# Side-chain changes in a nanobody designed against a YopX domain protein

The target is a YopX protein domain-containing protein from Bacilli: MNDSIYRSEKIVKIRILKDVFWEDWGTLRKVFKKGHICKARETFLDGESIGVSAESQFYEGVSDGLSDDEYEIIEEVAE

The starting binder is a nanobody (VHH): QVQLQESGGGLVQPGGSLRLSCAASGTSRGLSHAGWYRQAPGKERELVASIIGYDRKKYAESVEGRFTISRDNVKNTLYLQMNSLKPEDTAMYYCRDFLRNSWGQGTQVTVSS

A model of the two together, with the target as the first chain:
């Protein structure tokens, strides 16, 4: 009976640790900029954090997941 | 917004094989944390297989040894290889991106003689 997964999320405040680029049609866009602070959603599977996703502060409608070396959590925000 | 599109379902005889695909768009990072679910008529949607991070894979007991989850990071595509199919595997199969909590529309798998 271990065929389910419990997913949850919480809002956190993160600092971006390196520039992150999207490549679209041969064009690179800097969607996250090193040093910036933004809100993110931290996702947990069965109580274990698997990472965060955030919206770009520079491109409307752009959001993506961040790798562990691209952010640090600086504050948990109550839901 | 990530968008997920499943394909590869169909009608197959018991003992046959199918490979399901889930193509992701709207992300440059791909599907690092994703899984396949299925829902048979009158039943709740259940997790079939998951892949977390680089290569941490889990399978439902009912499919272990028969199904294999994999990912192609170049194509941003998640796969489910289904071998030795049984009538009880008949269901709508859904792809889920766990990090972004997105679902695909589903692809039907029917195992029948």
């Amino acid at each position: 009976m271990n065929d389910s997964i419990y997913r949850s999320e919480k809002i956190v405040k993160i600092r971006i640790l390196k520039d992150v680029f999207w490549e679209d049609w041969g064009t690179l866009r800097k969607v996250f900029k090193k040093g910036h602070i933004c809100k993110a959603r931290e996702t947990f599977l069965d109580g274990e954090s698997i990472g965060v996703s955030a919206e770009s502060q520079f491109y409307e409608g752009v959001s993506d997941g961040l790798s562990d070396d691209e952010y640090e959590i600086i504050e948990e925000v109550a839901e | 917004q990530v968008q997920l599109q499943e394909s590869g379902g169909g009608l197959v005889q018991p003992g046959g094989s199918l490979r399901l695909s889930c193509a992701a768009s709207g992300t440059s990072r791909g599907l690092s944390h994703a899984g396949w679910y299925r829902q048979a008529p009158g039943k709740e949607r259940e997790l079939v297989a998951s892949i977390i991070g680089y290569d941490r894979k889990k399978y439902a007991e009912s499919v272990e040894g028969r199904f294999t989850i994999s990912r192609d990071n170049v194509k941003n595509t998640l796969y489910l290889q289904m071998n030795s199919l049984k009538p009880e595997d008949t269901a709508m199969y859904y792809c889920r991106d766990f990090l972004r909590n997105s679902w695909g529309q589903g692809t039907q798998v029917t195992v029948s003689s």

Residues are numbered sequentially along each chain, without an antibody numbering scheme. All structures and binding effects here are computed, and only experiments could confirm them.

The site consists of several target strands and neighboring loops. The binder's CDR1 meets target W22, D64, S67 and E70, and CDR2 reaches L45 and E48. CDR3 lies against target I5, R7, T43, G51 and V52, while the framework approaches the target's N-terminus. Each variant is built on, and compared with, the best design so far, called the parent.

## 1. S28Y

Binder S28, in CDR1, rests against target W22 and hydrogen-bonds to D64 through both side chain and backbone.

The variant ranks better and becomes the parent. Tyrosine gives up the side-chain hydrogen bond but keeps the backbone one, and spreads across target W22, D24, V62 and D64. Its ring probably covers surface that serine is too small to reach.

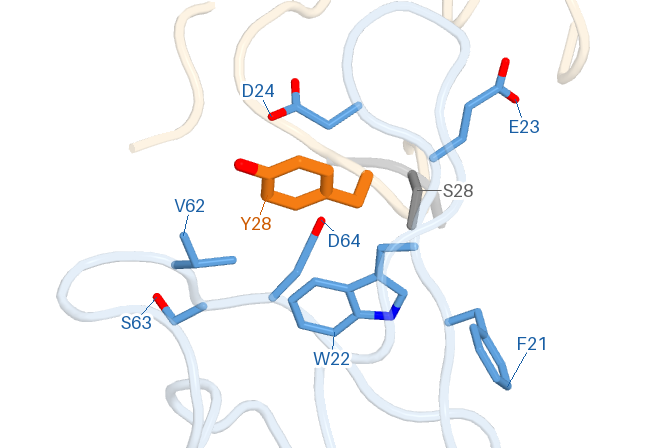
S28Y near target W22, D24, V62 and D64, with the old side chain gray, the new one orange and target residues blue. In every panel, a dashed line is a polar contact in that particular model; the text follows the consensus of the predictions, so the two can differ.

## 2. R96Q

In CDR3, binder R96 lies against target R7, bringing two positive charges together.

The ranking hardly moves, so the parent stays. Glutamine removes the like-charge pair but only grazes R7. The pose also shifts, and binder Y28 loses target V62 and D64, which may offset any relief.

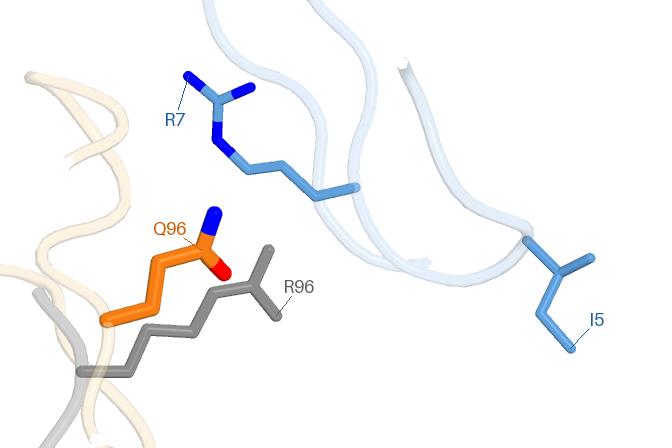
R96Q beside target I5 and R7.

## 3. S32K/F98Y/L99F

Binder S32, in CDR1, has no lasting target contact. In CDR3, F98 lies on target I5 and L45, and L99 on I50 and G51. Both make backbone hydrogen bonds to target R7, and L99 makes another to T43.

By the model, this variant is more likely to bind, and all three changes carry forward. K32 stays clear of the target, and Y98 repeats the old contacts. F99 loses the T43 hydrogen bond but covers target T43, I50, G51, V52, S53 and G65. Glycines leave room for a flat ring, making F99 a plausible contributor, though it is not tested alone.

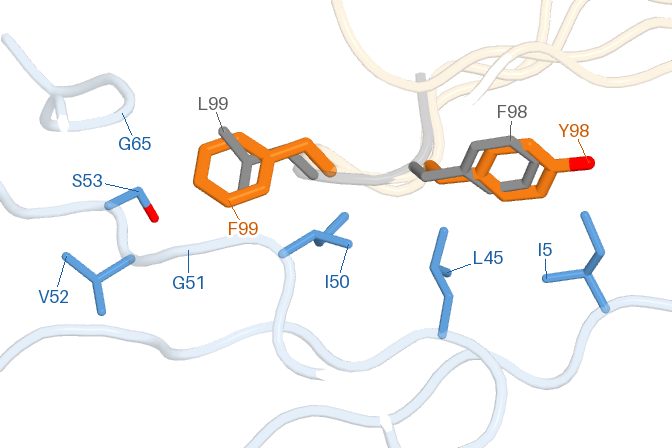
L99F and F98Y with target I5, L45, I50, G51, V52, S53 and G65.

## 4. Y28I/Y98H/F99I

Three binder aromatics change together: Y28 on the target's W22 patch, Y98 on I5 and L45, and F99 over the strand around G51.

This combination ranks far worse and is dropped. The model cannot place it reliably, so its contacts are unknown. Losing so much ring surface may be responsible, but no single change can be blamed.

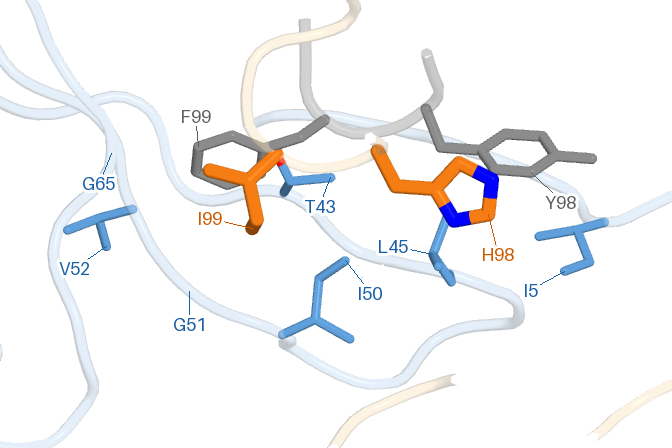
F99I and Y98H with target I5, T43, L45, I50, G51, V52 and G65.

## 5. G53K

Binder G53, in CDR2, makes no consistent contact with the target.

With lysine here, the design ranks about level with the parent, which is retained. K53 forms a salt bridge with target E48, hydrogen-bonds to the S49 backbone and touches I50. The cost of desolvating and ordering a flexible, charged side chain may cancel these gains.

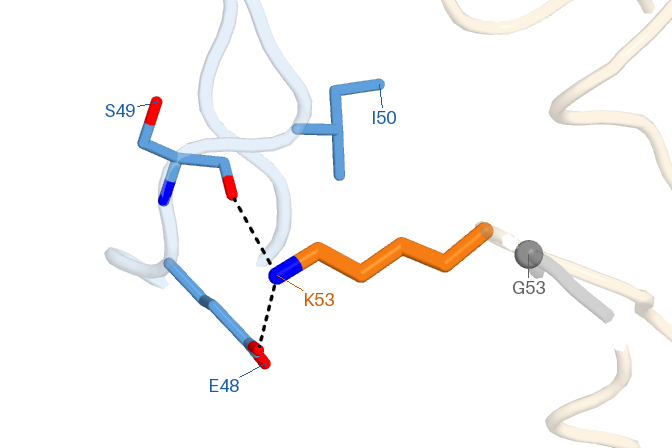
G53K beside target E48, S49 and I50.

## 6. G30P

Binder G30 sits in CDR1 without a steady partner on the target.

Proline ranks better, giving a new parent. It finds no partner either, and binder T27 loses its hydrogen bond to target D64, so contacts do not explain the gain. Proline may stiffen the loop in a useful shape.

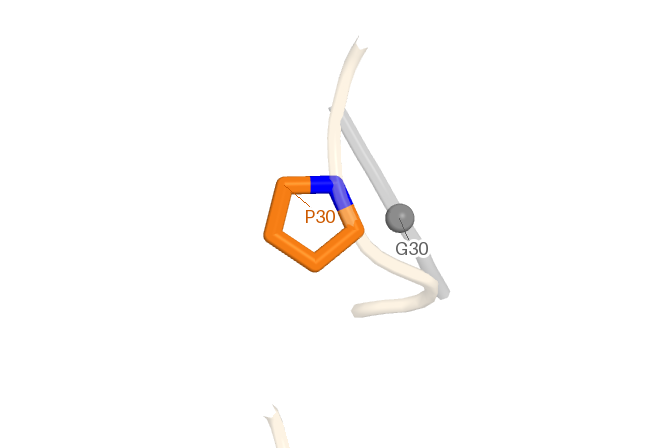
G30P, with no target residue close enough to be drawn.

## 7. Y28P/F99L/N101D

Binder Y28 and F99 cover the target patches around W22 and G51, while N101, in CDR3, leans on target R7.

The model rates this variant far less likely to bind, and it is discarded. P28 keeps only target W22. L99 covers less surface and lacks the backbone bond to R7. D101 gains a salt bridge with R7 but sits near the like charge of target E9. The lost packing and backbone bonds probably outweigh the new ion pair.

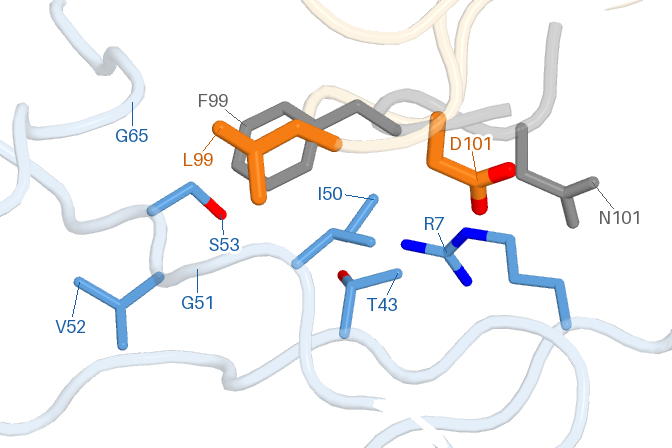
F99L and N101D with target R7, T43, I50, G51, V52, S53 and G65.

## 8. K57L/F99L/N101D

The same CDR3 changes, at residues facing the target's G51 patch and R7, now accompany one at binder K57, a CDR2 residue with no stable contact.

The result ranks worse, and the parent stands. L57 remains out of contact, L99 has backbone bonds to target R7 and T43 but loses S53 and G65, and D101 again sits between R7 and E9. Binder Y28 also loses some packing. The drop is smaller than in variant 7, consistent with an added cost from Y28P there.

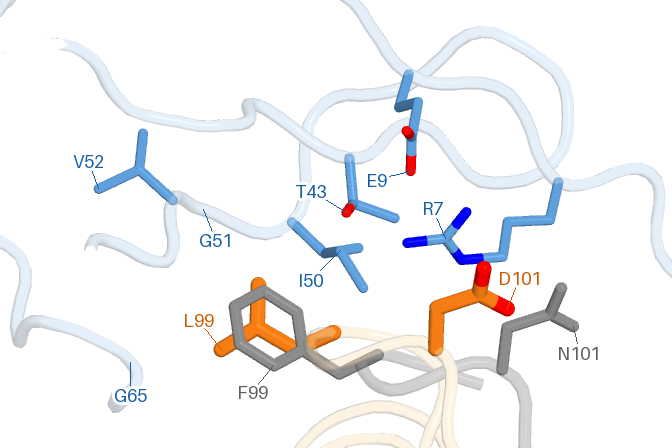
F99L and N101D with target R7, E9, T43, I50, G51, V52 and G65.

## 9. Y28G

Binder Y28 packs against target W22, D24, V62 and D64, with a backbone bond to D64.

Glycine ranks far worse and is not kept. It merely brushes target E23, and neighboring binder R29 loses its own backbone bond to D64. This single change suggests that tyrosine both covers the patch and helps hold CDR1 in place.

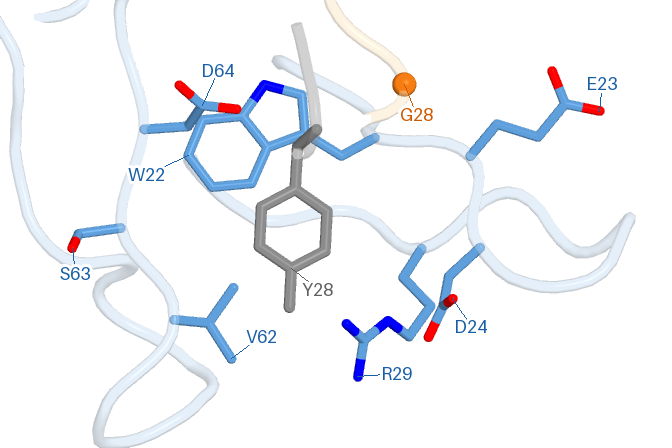
Y28G near target W22, E23, D24, V62 and D64.

## 10. R56N

Binder R56, in CDR2, forms a salt bridge with target E48.

Binding is less likely with asparagine, by the model, so arginine stays. N56 has no steady contact, presumably because it is short and uncharged. A new contact between binder K58 and target M1 does not compensate.

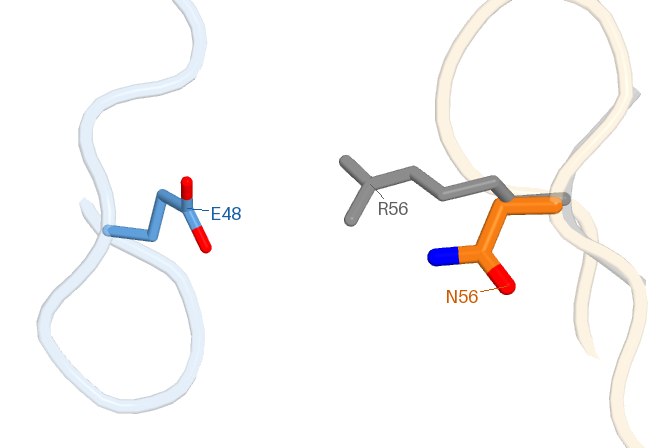
R56N beside target E48.

## 11. G53K

Lysine again replaces the non-contacting binder G53, this time in the parent carrying P30.

The ranking is essentially unchanged, and so is the parent. K53 makes only the salt bridge to target E48. In both backgrounds, that added ion pair brings no clear predicted benefit.

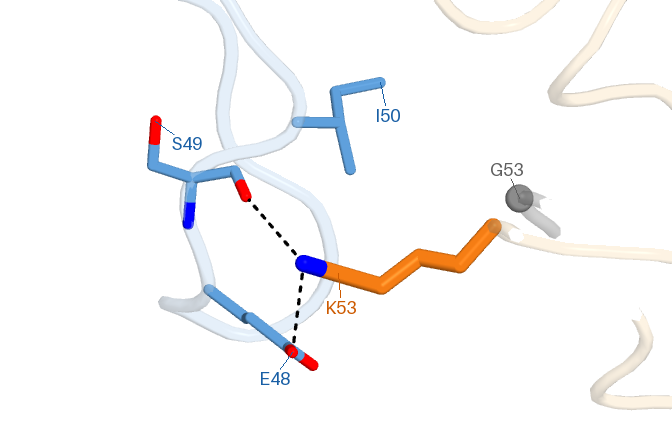
G53K with target E48, S49 and I50.

## 12. I52L/G53K/K57L

All three positions lie in CDR2. Binder I52 touches target L45, whereas G53 and K57 have no regular partners.

Together the changes rank better, and this variant becomes the parent. L52 only skims target I5 and L45, and L57 makes no steady contact. K53 lies along target E48, S49 and I50 and bonds to the S49 backbone, while binder K58 gains a hydrogen bond to target S4. Since G53K alone is neutral, the gain may come from its companions or from how the three settle the loop together.

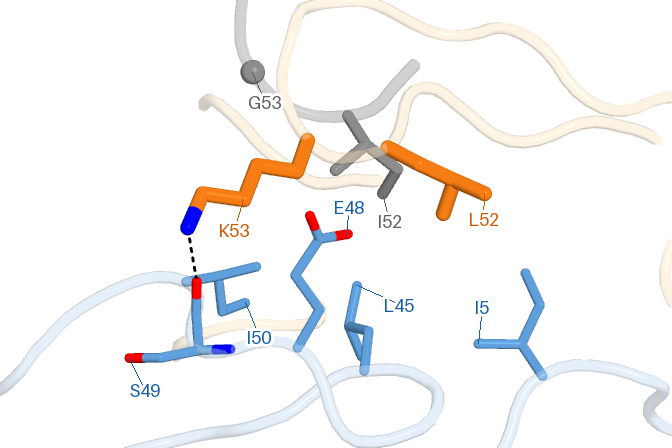
G53K and I52L with target I5, L45, E48, S49 and I50.

## 13. Y28K/H33M/R100Y

In this parent, binder Y28 covers target W22, V62 and D64 and hydrogen-bonds to the target's R29. Binder H33, in CDR1, touches target I50, and R100, in CDR3, forms a salt bridge with D64.

The variant ranks far worse and is set aside. K28 keeps target W22 and gains a salt bridge with D24 and a bond to the E23 backbone, but loses V62. M33 still touches I50, and Y100 trades the D64 salt bridge for a hydrogen bond and packing. Binder R29 also lets go of D64. A weaker hold around that acid is one possible cause, though the changes are not separated.

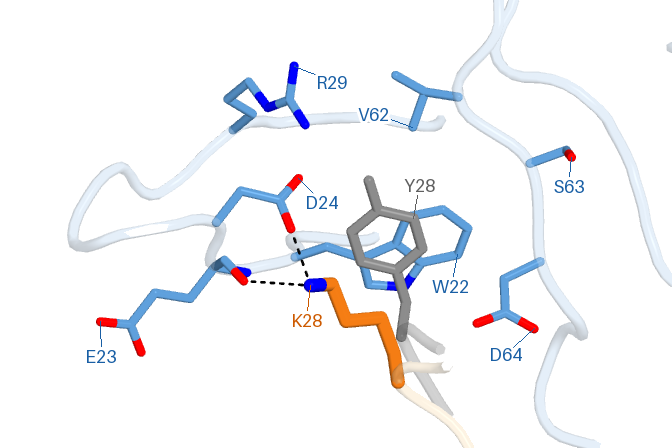
Y28K near target W22, E23, D24, R29, V62 and D64.

## 14. N101S

The only target contact of binder N101 is its packing against R7.

Serine makes binding far less likely, by the model, and N101 stays. No reliable pose emerges. That one contact hardly explains so large a loss; asparagine may also support the shape of CDR3.

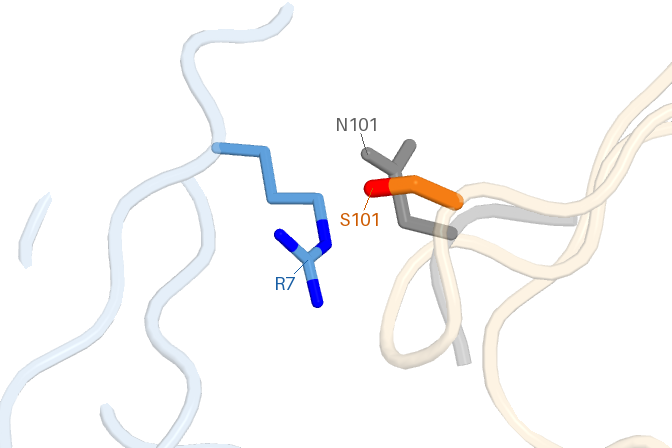
N101S beside target R7, with the variant laid onto the parent's pose.

## 15. N101R

Binder N101, next to target R7, now becomes long and positively charged.

This variant ranks far worse and is dropped, again without a trustworthy pose. Arginine could repel R7, but that cannot explain the serine result. A need for asparagine's particular size and neutral amide would fit both.

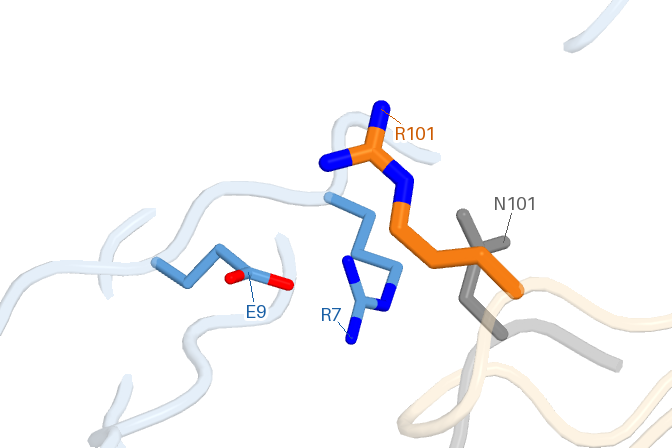
N101R near target R7 and E9, with the variant laid onto the parent's pose.

## 16. S50R

Binder S50, in CDR2, makes only glancing contact with target I5.

Arginine ranks far worse, leaving the parent in place. R50 packs on I5, and binder K53 and Y54 reach target D68. However, binder Y37 loses target M1, and binder L47 loses its backbone bond to target N2. The bulkier side chain probably disturbs the fit of the target's N-terminus against the framework.

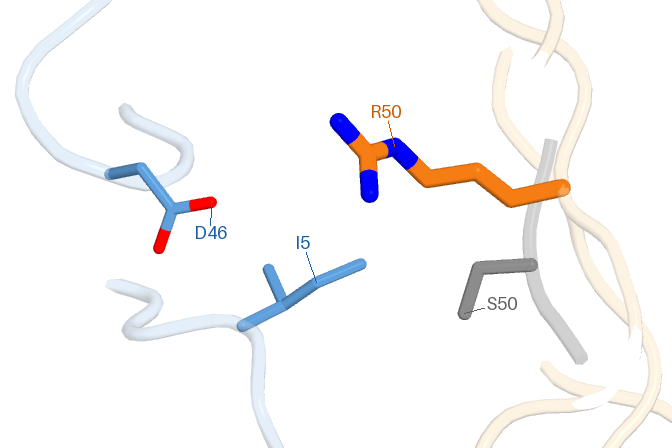
S50R beside target I5 and D46.

## 17. R29Y

Binder R29, in CDR1, packs on target D64, hydrogen-bonds to D64, G65 and S67, and forms a salt bridge with E70.

The model finds the tyrosine variant less likely to bind, so R29 is retained. Y29 touches only target G65. This polar, acidic patch appears to suit arginine's charge and hydrogen-bond donors better than a ring.

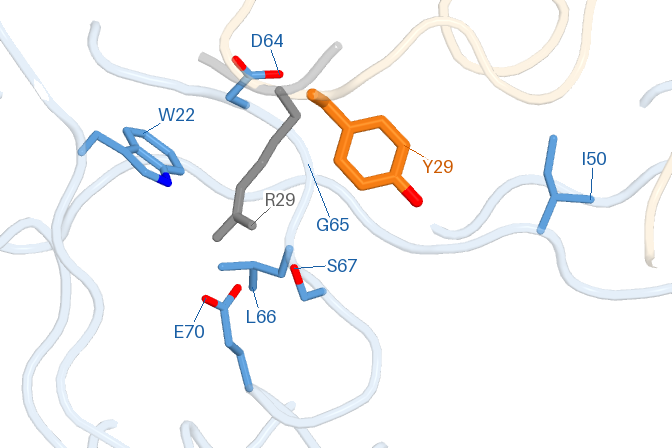
R29Y with target D64, G65, S67 and E70.

## 18. Y28N/S50T/N101D

Binder Y28 covers the target's W22 patch, S50 lightly touches I5, and N101 rests on R7.

The combination ranks far worse and is not adopted. N28 keeps target W22 and bonds to the E23 backbone but loses V62. T50 packs on I5, D101 pairs with R7, and binder Y37 loses target M1 and D3. Lost ring and framework contacts may explain the drop, without singling out one change.

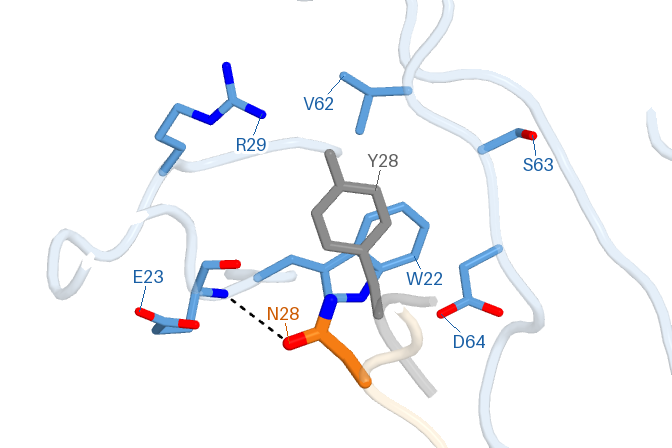
Y28N near target W22, E23, R29, V62 and D64.

## The resulting design

The best design is variant 12, which carries S28Y/G30P/S32K/I52L/G53K/K57L/F98Y/L99F. It ranks far better than the start, and its interface is predicted with confidence.

Its sequence is: QVQLQESGGGLVQPGGSLRLSCAASGTYRPLKHAGWYRQAPGKERELVASILKYDRLKYAESVEGRFTISRDNVKNTLYLQMNSLKPEDTAMYYCRDYFRNSWGQGTQVTVSS

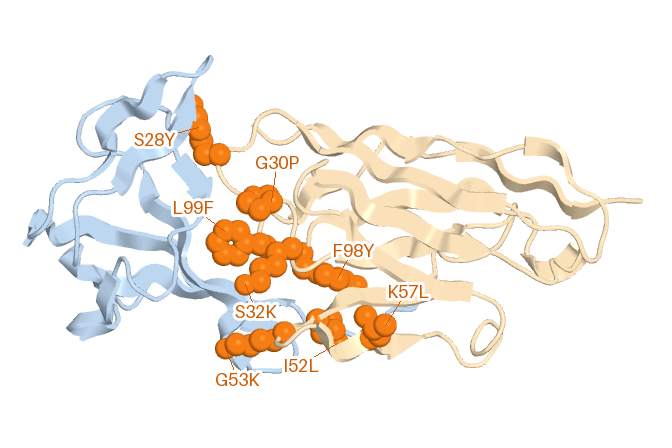
The final complex, with the target pale blue, the binder pale orange and side chains that differ from the start as orange spheres.

## What this target wants from a binder

In CDR1, the predictions favor tyrosine at binder position 28 over target W22 and V62, arginine at 29 toward S67 and E70, and proline at 30. In CDR3, they favor asparagine at 101 beside target R7. The best design also has aromatics at 98 and 99, covering target I5, L45 and the G51 patch with backbone bonds to R7, and R100 paired with D64. The evidence for those three comes only from combined changes.

In CDR2, the predictions favor a small residue at 50, leaving binder Y37, R45, L47 and W103 to hold the target's N-terminal residues. L52, K53 and L57 help as a set. Arginine is preferred to asparagine at 56, although its salt bridge with target E48 is not a steady contact in the final model.

The changes to avoid are those that remove the ring at 28, strip the charge from 29, crowd position 50 or replace N101. An extra salt bridge, whether to target R7, D24 or E48, is not enough by itself to improve predicted binding.